# Substitutions in a nanobody against an IrrE N-terminal-like domain-containing protein

The target was a bacterial IrrE N-terminal-like domain-containing protein.

Target sequence, possibly a single domain: MNIAKRKALEIVNQYGSNLQDILDAESIGIIEYPLVDRLKELYFGDFIVLKVGLPESERKELIAHALGHHFLHAGNHLAASSGAYSWDKLQERQAEVFAAYLLMPKLRLTTRHFQTSISNLVEDYGITEKFAGFRLKLLEAYKQ

Starting nanobody, numbered sequentially along the chain: EVQLVESGGGLVQAGGSLRLSCVASGITLEYVALAWYRQPPGNERDWVATIVGSITKYADSVKGRFTVSRDNAKNTLYLQMNSLEPEDTATYYCWDIDRDIWGQGTLVTVSS

All structures and binding changes were predicted computationally, and none was confirmed by measurement.

## Candidate 1: K57P and D100Y

The binder's K57, in CDR2, lay against target F44 and formed a salt bridge with target D46, while D100 in CDR3 had no steady partner. When K57P and D100Y were tried, predicted binding dropped.

The variant could not be placed reliably on the target. Proline removes a charge and restricts the backbone, which may have hurt, but neither substitution was tested alone. The starting nanobody remained the working design.

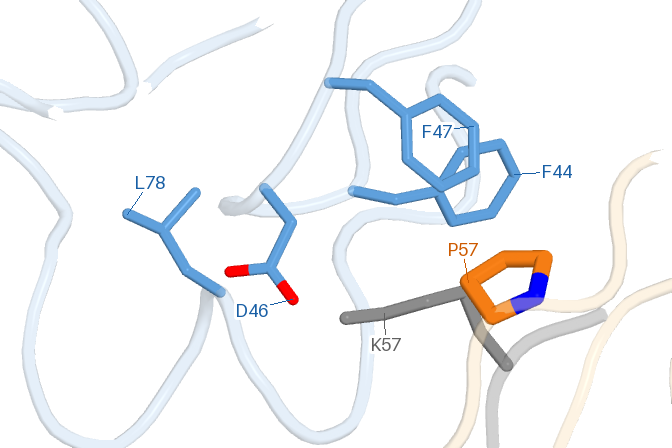
K57P near target F44, D46, F47 and L78, with the old side chain gray, the new one orange and target residues blue. Only one of the repeated predictions is pictured each time, with dashes for its possible hydrogen bonds; the text follows the consensus of the predictions, so the two can differ.

## Candidate 2: Y31F

In CDR1, Y31 rested on target Y33 and P34 and made a backbone hydrogen bond to Y33. With Y31F installed, the nanobody was predicted to be a roughly equivalent binder.

Phenylalanine kept all these contacts, suggesting that the hydroxyl added little. The working design stayed as it was.

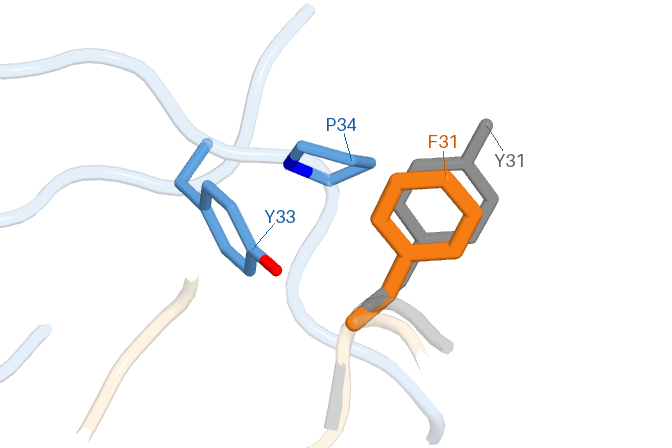
Y31F beside target Y33 and P34.

## Candidate 3: Y31F and D98S

Y31F returned alongside D98S in CDR3, where the aspartate had touched target V36 and L39 and hydrogen-bonded to the L39 backbone. With both substitutions, the modelled complex was more stable.

F31 and S98 kept the packing but lost the hydrogen bonds, and binder R99 gained a salt bridge with target D37. Since Y31F alone had been neutral, D98S probably made the difference, perhaps by removing a negative charge near that acidic target residue. Both substitutions were carried forward.

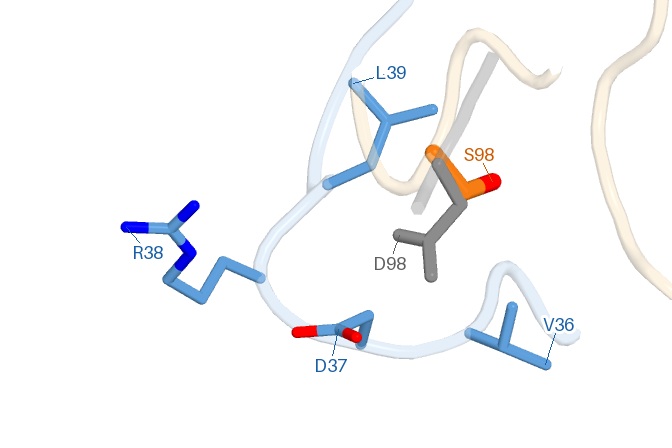
D98S beside target V36, D37, R38 and L39.

## Candidate 4: S98Y

S98Y put an aromatic ring where the binder's serine met target V36 and L39. Against the working design, the variant was predicted to bind far more weakly.

No dependable binding pose emerged. Tyrosine was plausibly too bulky to sit against this target loop, and serine stayed.

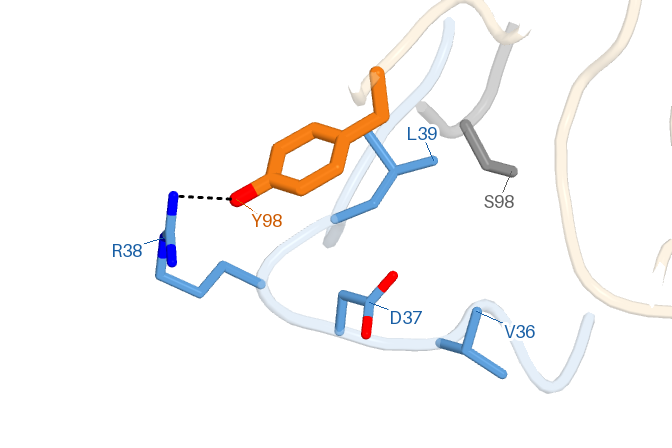
S98Y with target V36, D37, R38 and L39.

## Candidate 5: F31P, V52I and K57M

Binder F31 had touched target Y33 and P34. In CDR2, V52 had touched target Y33 and F44, and K57 had paired with target D46. Introduced together, F31P, V52I and K57M were a predicted setback for binding.

The nanobody shifted. P31 only grazed target Y33 and V36, I52 met target Y33 and V49, and M57 lay on target F44 and F47. Binder Y37 and W95 reached target L78, but the salt bridges to target D37 and D46 disappeared. Losing these and the aromatic ring may have outweighed the new packing. The set was dropped.

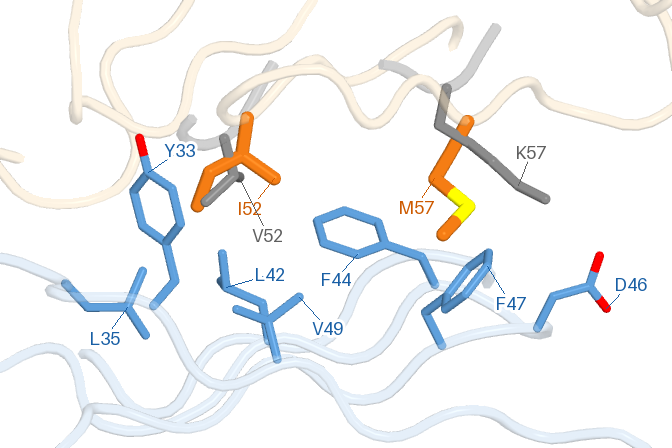
V52I and K57M among target Y33, F44, D46, F47 and V49.

## Candidate 6: S98E

S98E replaced the binder serine next to target V36 and L39 with glutamate. Computed binding fell sharply.

The variant had no trustworthy pose. A longer, acidic side chain near target D37 could have brought both crowding and repulsion, consistent with a preference for something small and neutral here. S98 was retained.

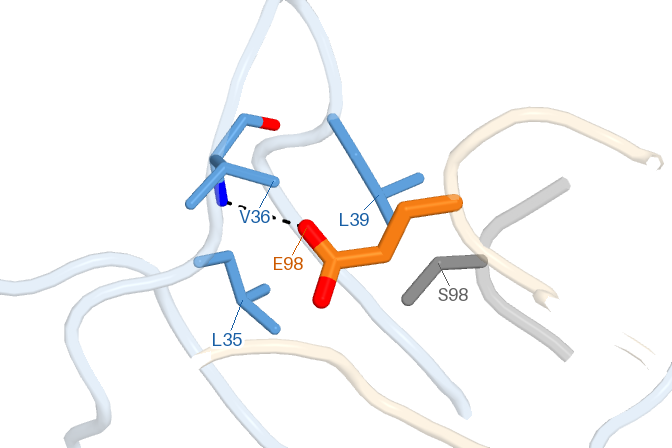
S98E beside target L35, V36 and L39.

## Candidate 7: I55L

In CDR2, I55 touched I31 on a target strand. With I55L installed, the nanobody was predicted to be a superior binder.

Leucine kept that contact and also reached target F44 and F47. It matches isoleucine in size but branches farther from the backbone, which apparently suited this hydrophobic patch. I55L joined the working design.

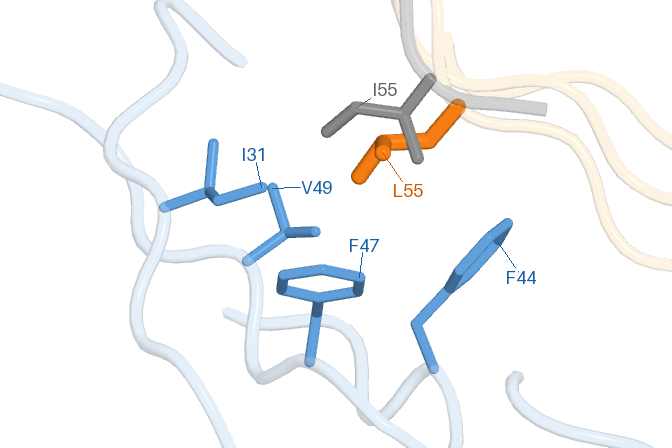
I55L among target I31, F44, F47 and V49.

## Candidate 8: W95V and D100W

In CDR3 of the working design, W95 lay against target S86, and D100 now formed a salt bridge with target R38. Once the binder acquired W95V and D100W, the modelled complex was far less stable.

In a shifted pose, V95 had no lasting contact, W100 met target A80 and Y85, and binder I97 reached target L78. These gains seemingly could not replace the original tryptophan packing and charge pair, although the separate costs were unknown. Neither substitution was kept.

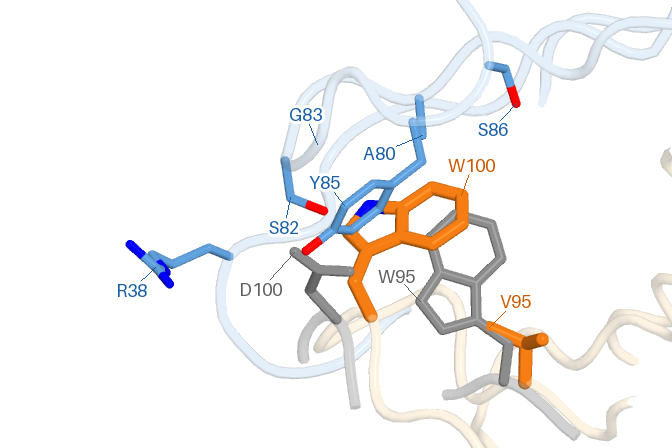
D100W and W95V with target R38, A80, Y85 and S86.

## Candidate 9: G53V, L55F and W95M

In CDR2, G53 made a backbone hydrogen bond to target Y33, and L55 covered target I31, F44 and F47. Binder W95 touched target S86. The variant with G53V, L55F and W95M was predicted to bind much more weakly than the working design.

Its placement was too uncertain for contacts to explain the result. Crowding in CDR2 and loss of the tryptophan ring were both possible causes. All three were discarded.

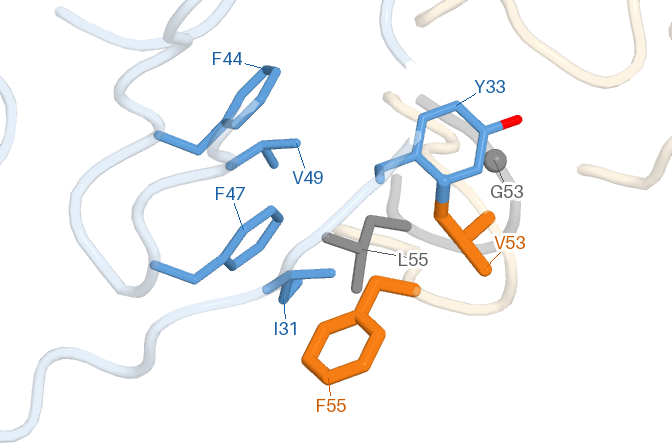
L55F and G53V near target I31, Y33, F44 and F47.

## Candidate 10: V32L

In CDR1, V32 leaned on target V36. Introduced into this binder, V32L was a setback for predicted binding.

Leucine still touched V36, and binder E30 gained a backbone hydrogen bond to target Y33, so the contacts did not account for the loss. The substitution was not adopted.

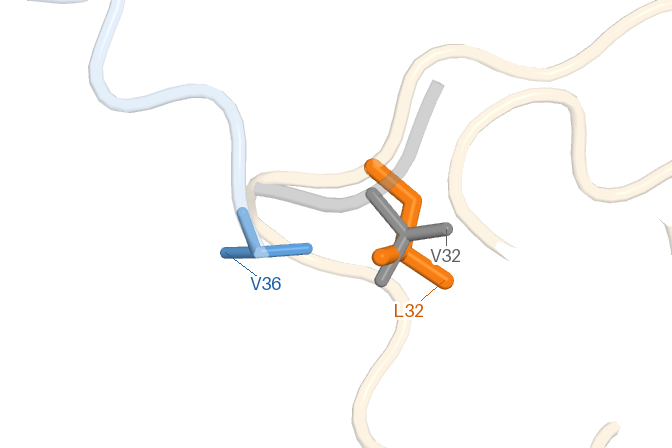
V32L beside target V36.

## Candidate 11: V32S, G53R and I97L

Binder V32 had touched target V36, G53 had hydrogen-bonded to target Y33, and I97 in CDR3 had only brushed target L39. When V32S, G53R and I97L were tried, predicted binding rose.

S32 scarcely reached target V36, but neighbouring F31 gained a backbone-to-backbone hydrogen bond with it. R53 lay along target I31 and Y33, and L97 settled against target L39. Binder W47 and V52 gained contacts with target G83 and L42, respectively, while R99 lost its salt bridge with target D37.

A smaller residue at binder position 32 may have let the backbones approach, which would also fit the loss with leucine. Better packing at positions 53 and 97 was just as plausible a cause. All three entered the working design.

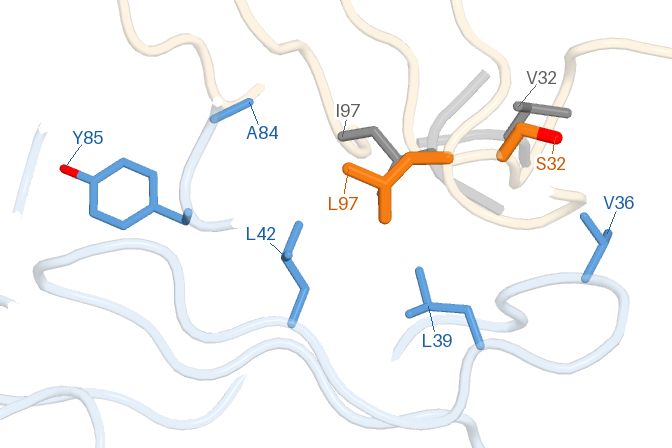
I97L and V32S with target V36, L39, L42, A84 and Y85.

## Candidate 12: S98D and R99N

In CDR3, S98 now touched target L39, and R99 lay against target V36 and D37. With S98D and R99N, the complex was expected to be much less stable.

No reliable pose was found. The pair restored a negative charge and removed a positive one near target D37, probably an unfavourable exchange. Both were rejected.

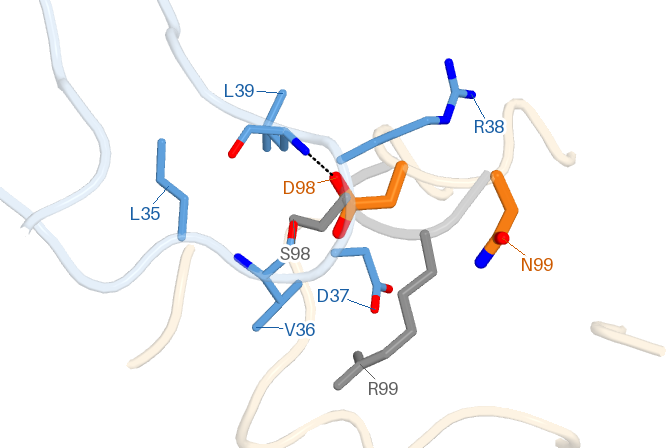
S98D and R99N along target L35, V36, D37, R38 and L39.

## Candidate 13: K57Q and R99N

Binder K57 rested on target F44 and Y85, and R99 on target V36 and D37. Compared with the working design, the variant carrying K57Q and R99N was predicted to bind far more weakly.

It could not be positioned with confidence. Both substitutions traded long, positive side chains for shorter amides, possibly costing packing as well as attraction. The working design was unchanged.

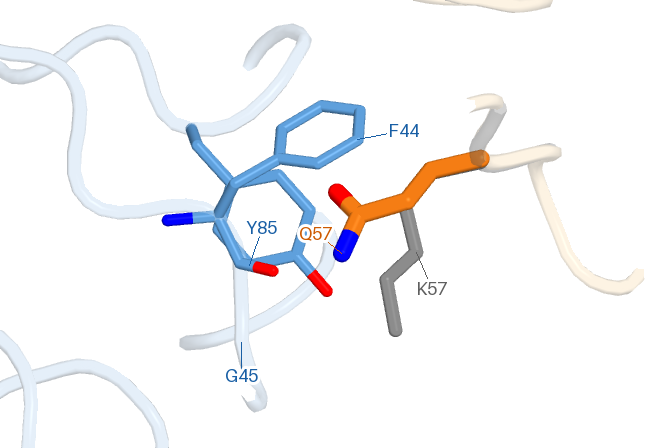
K57Q near target F44, G45 and Y85, with the variant laid onto the earlier design's pose.

## Candidate 14: S32P, L55N and R99N

Binder S32 grazed target V36, L55 covered target I31, F44 and F47, and R99 met target V36 and D37. Together, S32P, L55N and R99N were a large predicted setback.

The bound arrangement was uncertain. Proline may have distorted CDR1, and asparagine was a poor chemical match for the hydrophobic patch. Every candidate containing R99N fared badly, which cast suspicion on it without isolating it. None of the three was kept.

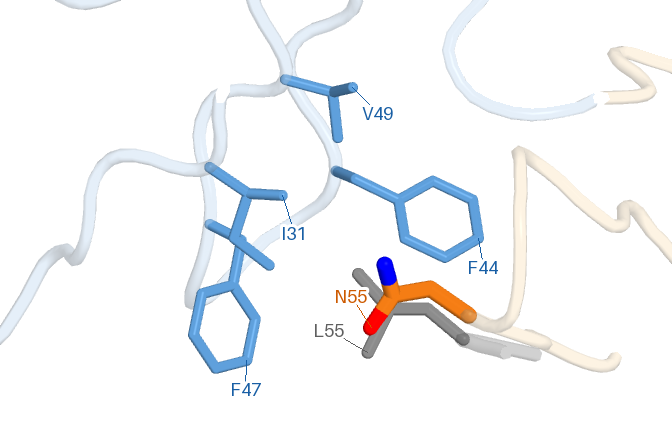
L55N near target I31, F44, F47 and V49, with the variant laid onto the earlier design's pose.

## Candidate 15: L97Y

In CDR3, L97 sat against target L39. When L97Y was tried, modelled binding held about steady.

Tyrosine instead met target L42 and S86 and hydrogen-bonded to the backbone of target A84, while binder W47 reached target Y85. The new contacts apparently just balanced the lost one, and leucine stayed.

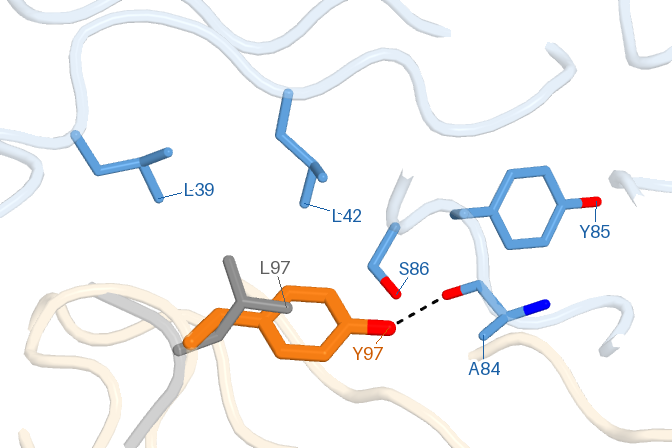
L97Y among target L39, L42, A84, Y85 and S86.

## The final design and what the predictions favor

The best design was candidate 11, carrying Y31F, V32S, G53R, I55L, I97L and D98S. It was predicted to bind far better than the starting nanobody, with moderate confidence in the modelled interface.

Final sequence: EVQLVESGGGLVQAGGSLRLSCVASGITLEFSALAWYRQPPGNERDWVATIVRSLTKYADSVKGRFTVSRDNAKNTLYLQMNSLEPEDTATYYCWDLSRDIWGQGTLVTVSS

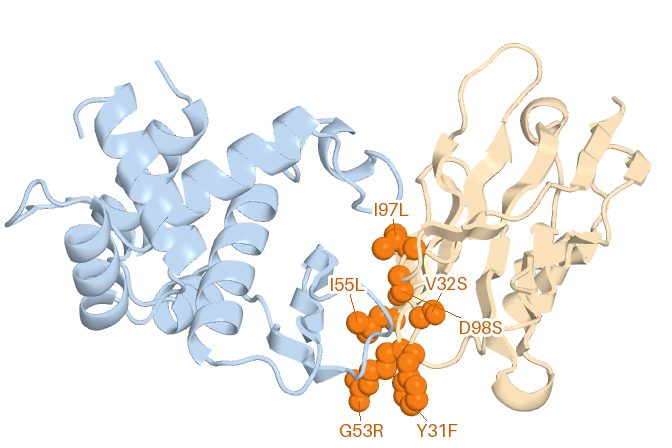
The whole final complex, with the target pale blue, the binder pale orange and side chains that differ from the start as orange spheres.

On the target's strands, the predictions favored hydrophobic cover of I31, Y33, L42, F44, F47 and V49. The binder supplied it through T50, V52, the long side chains of R53 and K57, an aromatic ring at position 31, and leucine in preference to isoleucine at 55.

Along the target loop from V36 to L39, they favored a small, neutral residue at binder position 98 and room for either leucine or tyrosine at 97. A small residue at 32 and arginine at 99 also looked useful, though the evidence was less direct. Binder framework residues Y37 and W47, together with W95, met the target loop from G83 to S86.

The predictions argued against bulky or acidic side chains at binder position 98 and leucine at 32. Combined substitutions also suggested caution with proline at the interface, asparagine or phenylalanine at 55, and any replacement of binder K57, W95, R99 or D100.